Biochemist: An arginine sits just where a helix gives way to a loop in our target, a GGDEF domain-containing protein from Gammaproteobacteria.

The target sequence is: ILVPLNQHLIQDKLTGAFNRHKWDEQIEMQLGLAQRGGYSFGLIVLDVDYFKQVNDQFGHQVGDQLLQQLVKQLQQRIRATDTLFRLGGEEFAILLPMQDIDTTYTLAETLRAQMEALQLDGLPAFTISLGVTCYQPMDNETAIFRRADMALYRAKAQGRNCVVQQLVEE

The starting binder, a nanobody, is: QVQLQESGGGLVQAGGSLRLSCAASAAVSSIDYVGWYRQAPGKERAAAAAAFRDGSTSAADSVKGRFTISRDNAKNTVYLQMNSLKPEDTAVYYCAAELEVGDYRLYWGQGTQVTVSS

Structure prediction before any mutation:
Amino acid sequence: ILVPLNQHLIQDKLTGAFNRHKWDEQIEMQLGLAQRGGYSFGLIVLDVDYFKQVNDQFGHQVGDQLLQQLVKQLQQRIRATDTLFRLGGEEFAILLPMQDIDTTYTLAETLRAQMEALQLDGLPAFTISLGVTCYQPMDNETAIFRRADMALYRAKAQGRNCVVQQLVEE
Amino acid sequence: QVQLQESGGGLVQAGGSLRLSCAASAAVSSIDYVGWYRQAPGKERAAAAAAFRDGSTSAADSVKGRFTISRDNAKNTVYLQMNSLKPEDTAVYYCAAELEVGDYRLYWGQGTQVTVSS
């Protein structure tokens, strides 16, 4: 059975999350809607804590299985209208159409708690750190992503396994 | 719609214990996510502990080993057992519940004050 070619263009083969090309399309759409006023959206950026150590200690096959399980759990928790992207090796983003910061933070904390509580045969325990923000007036893609990424950096600096929100850039 | 009501807060000396209760109008066994959040003076509300329908739980690093969340399905109640309390645990504690996965509407309680004196 052949997989449609367009799925390979927009999805990560390992995890099934959307890829960077789909991210470019979706963030442009969300910014366009928000710039008209009366609309907002949330952004979560997250990393798997100590992922290099998982690969080093357990091998890349276990690291790959961890990423597959992470995406499975995240997709089960988000709405059909939300989108999940793999932007790097262990770096992911979630776009939440029409959501404010409180809802975005709450989802991120639910995801953090779920990953911390997860116990699966054959996988080591792991946690995630998350940075959250929402659309602010005058945002472009670079500004909103940098703000979420700065929040993620702060989550890691605070000891990992936590959610940091940031609505005001540097 | 779900209504939640917290009880069990109060004043306690450092090192002491309290047990918070959250009574739910919906069956606790059917609630997918229940979290305890706290808001200290001048700070943002933050998660402290969470319980999921499959019985798994999670806690913030600042309270791990000291706080335990549990469910009593017969009483339709979720508990937060707080041991070895510190002055930094002083906050208003809220319970919140999500009935269905993907429903971002959390139903919040009114909050109960916990004050830990030195």

Structural biologist: That arginine is target R77, with numbering sequential along each chain, including the nanobody. All structures and binding effects here are computed estimates, untested by experiment. Each design builds on the reference, the best design so far.

Biochemist: Does Y33W in CDR1 with S58K in CDR2 sacrifice binding strength?

Structural biologist: Yes, predicted strength falls. The mutations enlarge a ring and add a positive charge, but neither this design nor the start docks reliably, so contacts cannot explain it. The start remains the reference.

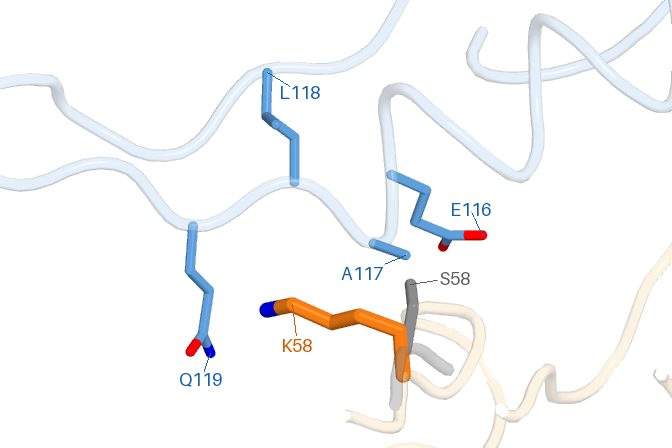
S58K near target E116, A117 and L118, with the old binder overlaid on the new pose (old side chain gray, new orange, target blue). These views use one predicted model apiece and draw its polar contacts as dashes; the description keeps to bonds found in a majority of the models.

Biochemist: Is E98Q with G102Y and R105K, all in CDR3, better, worse or a tie?

Structural biologist: Far better in the prediction, and it becomes the reference. A defined pose appears: binder Y102 lies against target R77, I78 and R79, hydrogen bonds to the Q76 backbone, and makes a backbone hydrogen bond with R79. Binder Q98 grazes target R77, T106 and T110, while binder K105 brushes T106. Tyrosine plausibly supplies surface that glycine lacks, though no mutation is isolated.

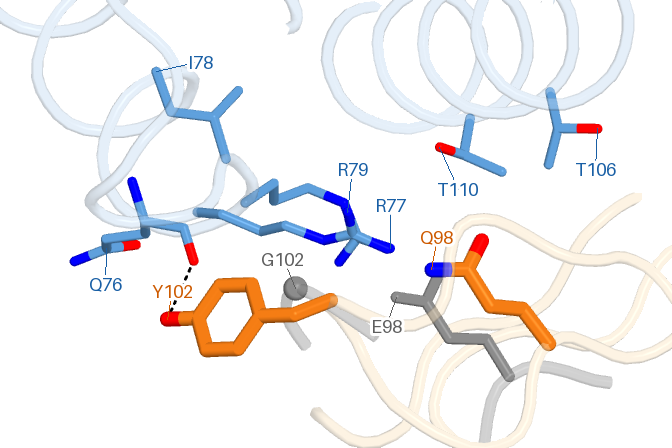
G102Y and E98Q beside target Q76 to R79, T106 and T110.

Biochemist: With Y33F and CDR3's E100D, is binding tighter or looser than the reference's?

Structural biologist: Far looser, as modelled. Binder Y33 rests on target T110 in the reference, and E100 has no stable partner. Removing the hydroxyl and shortening the acid leaves the pose uncertain, which those contacts don't explain.

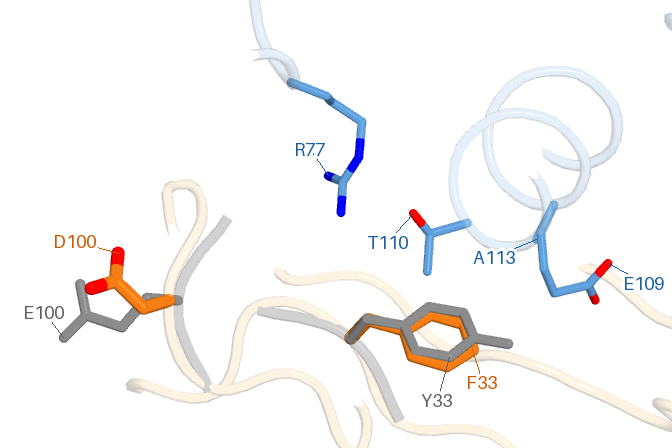
Y33F and E100D overlaid on the earlier pose, near target R77, T110 and A113.

Biochemist: Does R53S in CDR2 with V101P in CDR3 improve or worsen binding?

Structural biologist: It worsens predicted binding. Binder position 53 has no lasting contact either way, and proline meets target R77 as valine does. Elsewhere, binder Y104 loses target L96, binder S58 shifts from target A117 to A113, and binder A47 and D61 reach target E109 and N161, respectively. The interface may be settling less favorably.

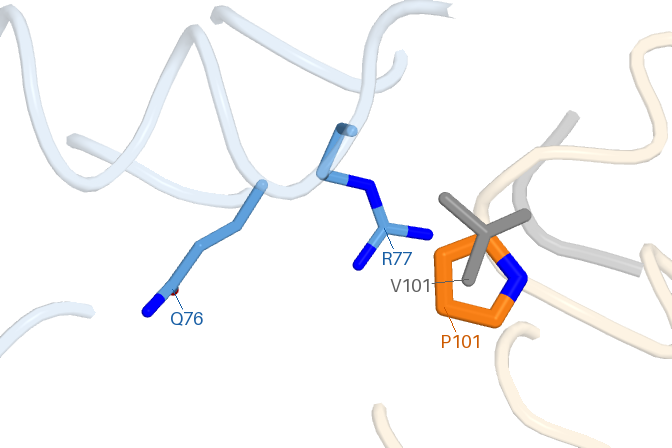
V101P beside target Q76 and R77.

Biochemist: Does S56P in CDR2 with L106V in CDR3 cost binding strength?

Structural biologist: Yes, the computed loss is large. In the reference, binder S56 skims target A117 and binder L106 leans on target T106; afterward, no dependable pose emerges. Proline may constrain the loop, or valine may fall short.

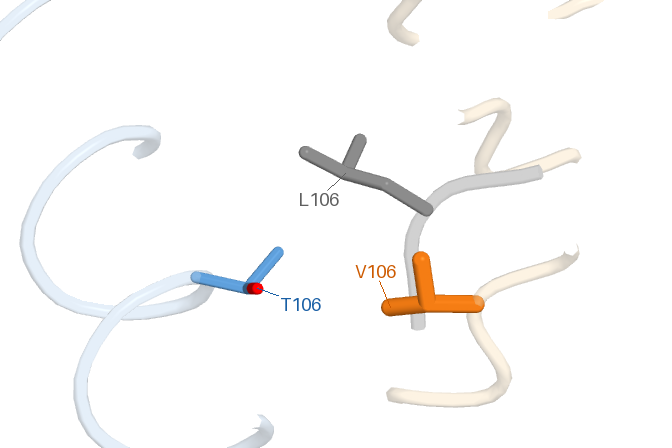
L106V beside target T106.

Biochemist: Better, worse or a tie for CDR2's T57V with CDR3's D103K and Y104M?

Structural biologist: Far worse, by prediction, with no clear placement. In the reference, binder T57 and D103 only graze the target. Binder Y104, however, nestles among target R79, D82, L96, T103 and L107, hydrogen bonding to D82 and the R79 backbone. Methionine cannot reproduce those bonds, and the charge reversal near target R79 may also hurt.

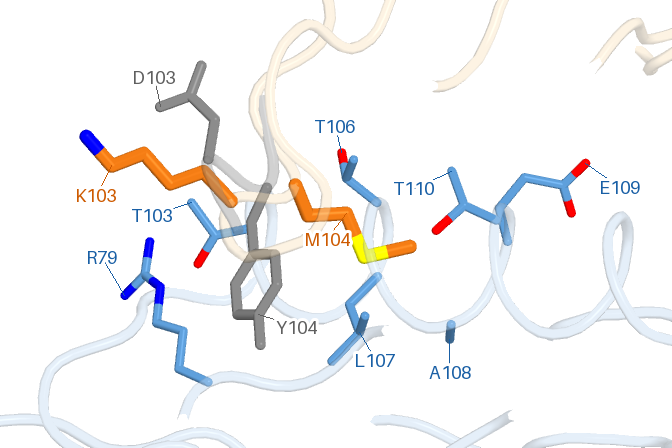
Y104M and D103K overlaid on the earlier pose, near target R79, T103 and L107.

Biochemist: Does CDR2's F52D with Y104L bind more tightly or more loosely?

Structural biologist: Much more loosely in the model, which finds no convincing pose. Binder F52 normally covers target R77, A113, Q114 and A117. Aspartate probably suits that partly nonpolar patch poorly, while leucine lacks tyrosine's ring and hydroxyl.

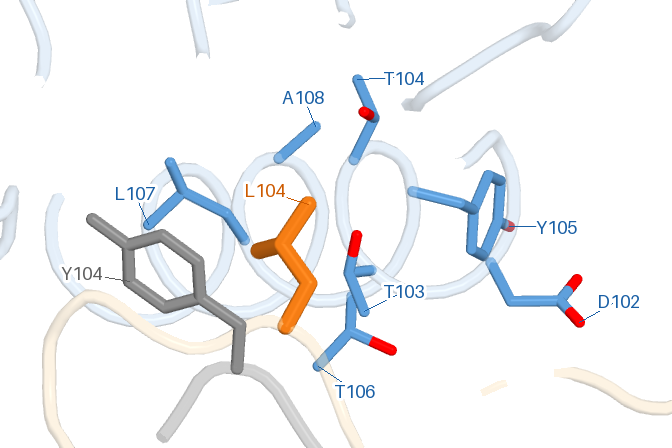
Y104L overlaid on the earlier pose, near target T103, T106 and L107.

Biochemist: Does Y33F with S56R help or hurt binding?

Structural biologist: It improves predicted binding and becomes the reference. Binder F33 keeps target T110 and adds A113, a reasonable partner for a nonpolar ring. Binder R56 lightly reaches target Q114 and L118 as well as A117. Since Y33F also appears in a much poorer design, its accompanying mutation seems to matter.

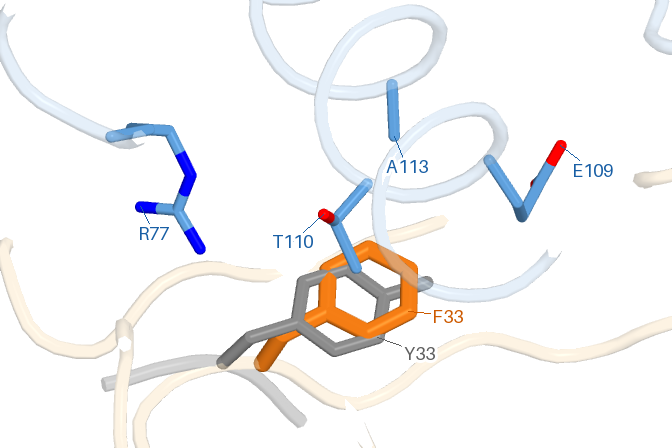
Y33F among target R77, E109, T110 and A113.

Biochemist: Does R56Q with V101N sacrifice strength?

Structural biologist: Yes, predicted strength drops sharply, and the pose becomes unreliable. Binder R56 has only glancing contacts to lose, whereas V101 presses against target R77. Polar asparagine may fit that arginine's hydrocarbon stretch less well.

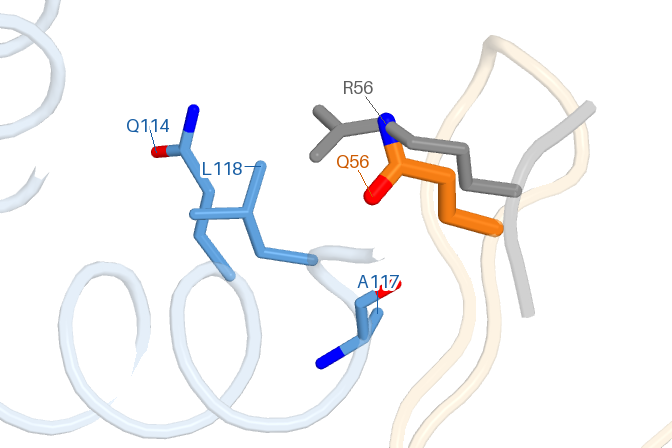
R56Q beside target Q114, A117 and L118.

Biochemist: How would you tag Q98E, V101P and L106F together: better, worse or tie?

Structural biologist: Far worse, as computed, with docking unresolved. Glutamate restores a charge where binder Q98 skims the target, proline restricts the loop beside target R77, and phenylalanine adds bulk at target T106. Any of them could contribute.

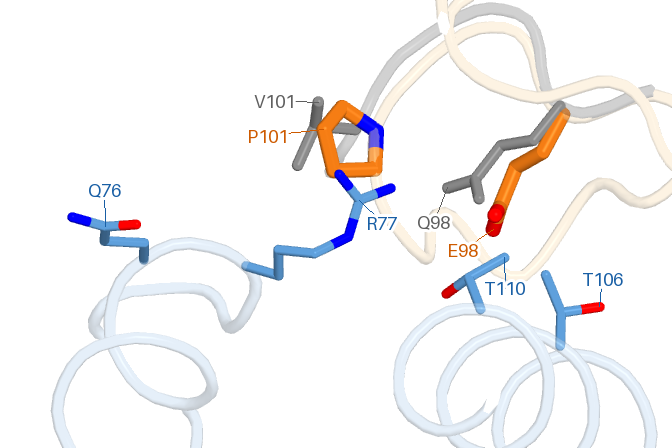
Q98E and V101P overlaid on the earlier pose, near target R77, T106 and T110.

Biochemist: Is binding tighter or looser with Y102F and Y104F?

Structural biologist: It is expected to be far looser. Both rings remain, yet no trustworthy pose does. Only the hydroxyls are removed, suggesting that the tyrosines' hydrogen bonds to target Q76, R79 and D82 matter, although the two positions aren't separated.

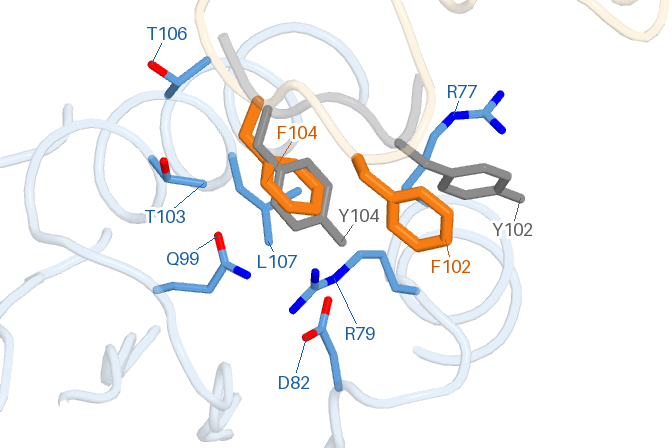
Y102F and Y104F near target R77, R79, D82 and L107.

Biochemist: Does F52D with Y102R improve or worsen binding?

Structural biologist: It greatly worsens modelled binding, leaving the placement in doubt. Two binder rings that touch target R77 are gone, and the new arginine may be repelled by target R77 and R79.

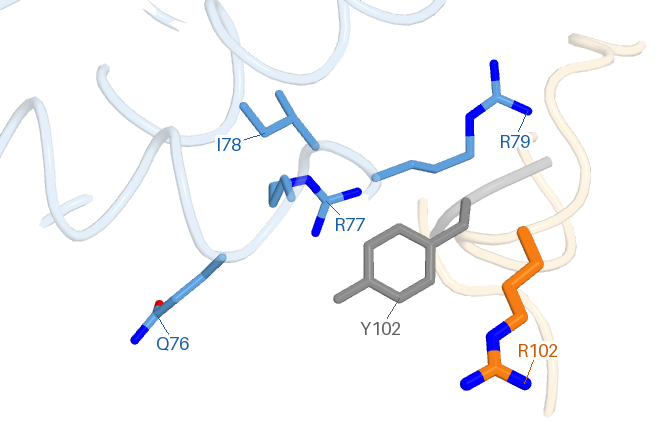
Y102R overlaid on the earlier pose, beside target Q76 to R79.

Biochemist: Do Q98A, E100D and V101P give up binding strength?

Structural biologist: Yes, a large loss is predicted. Binder A98 drops glutamine's faint contacts, position 100 still has no regular partner, and P101 still meets target R77. Such small contact changes don't account for it.

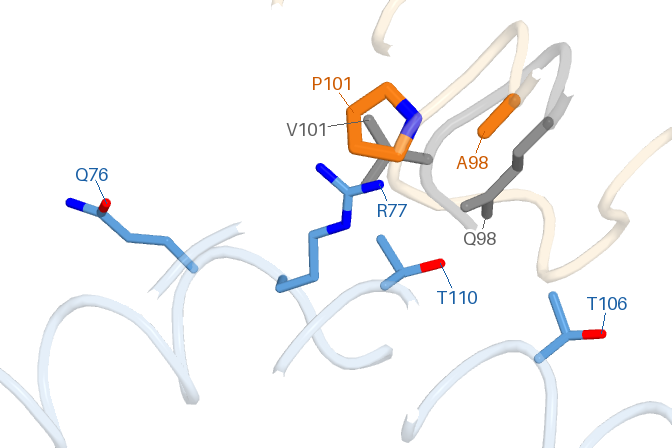
V101P and Q98A near target Q76, R77, T106 and T110.

Biochemist: Is F33W with Y102S and L106I better, worse or tied?

Structural biologist: Far worse in the calculation, without a credible pose. Serine probably cannot cover target R77 to R79 as tyrosine does. Tryptophan might crowd target T110 and A113, and isoleucine changes the branching beside target T106.

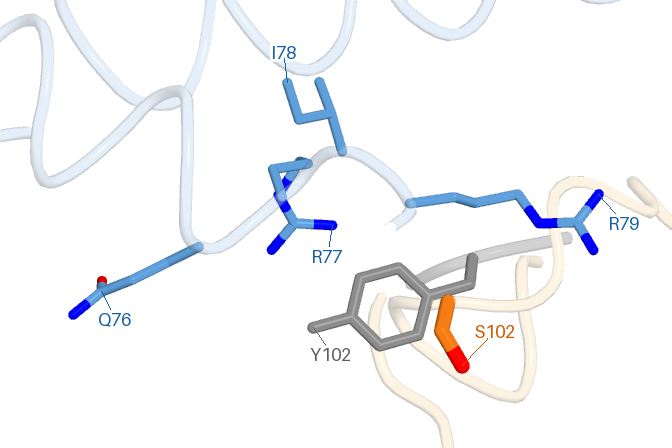
Y102S beside target Q76 to R79.

Biochemist: Do Y104F and L106V tighten or loosen binding?

Structural biologist: They loosen predicted binding greatly, and the docking turns ambiguous. Phenylalanine lacks the hydroxyl for bonding to target D82 and R79, and valine has less reach toward target T106. Either could be responsible.

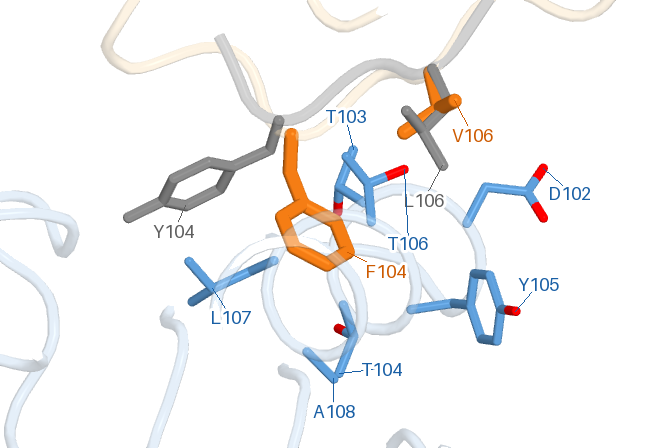
Y104F and L106V overlaid on the earlier pose, near target T103, T106 and L107.

Biochemist: Do F52V, Y102N and Y104L improve or worsen binding?

Structural biologist: They worsen it severely in the prediction. Three interface rings give way to smaller side chains, and no firm pose remains, plausibly because packing and hydrogen bonds go together.

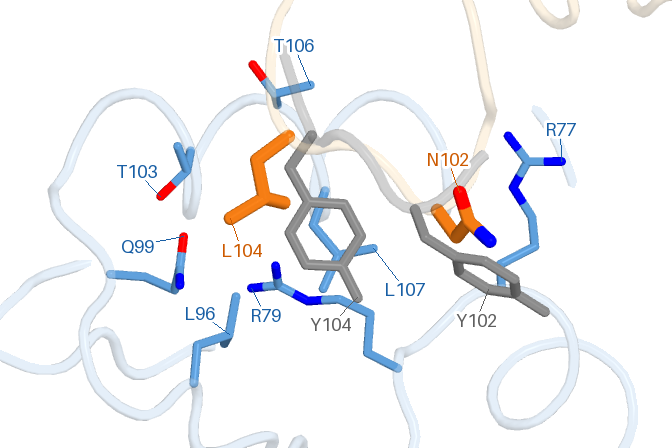
Y104L and Y102N overlaid on the earlier pose, near target R77, R79, L96 and L107.

Biochemist: Which design is best overall?

Structural biologist: The one carrying Y33F, S56R, E98Q, G102Y and R105K, predicted to bind far better than the start, through a confidently modelled interface.

Its sequence is: QVQLQESGGGLVQAGGSLRLSCAASAAVSSIDFVGWYRQAPGKERAAAAAAFRDGRTSAADSVKGRFTISRDNAKNTVYLQMNSLKPEDTAVYYCAAQLEVYDYKLYWGQGTQVTVSS

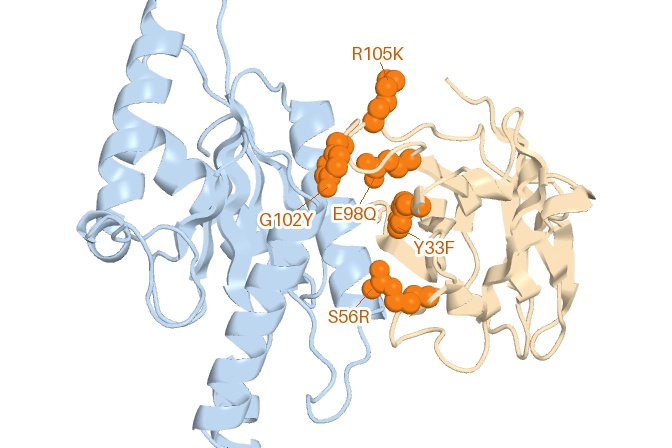
The final complex, with the target pale blue, the binder pale orange and side chains differing from the start as orange spheres.

Biochemist: What does this target want from a binder?

Structural biologist: The predictions favor tyrosines at binder positions 102 and 104, combining ring packing with hydrogen bonds to target D82 and the Q76 and R79 backbones. They surround target R77 with binder F52, V101, Y102 and a salt bridge from D32. Along the target helix from T106 to A117, they favor nonpolar binder F33, F52 and L106, while binder framework Y37 bonds to target E109 and binder S58 to target E116.

They disfavor designs that remove the CDR3 tyrosine hydroxyls at 102 and 104, replace F52 or L106, shorten E100, or put proline at 56 or 101. Because the mutations come in combinations, each individual preference remains an inference.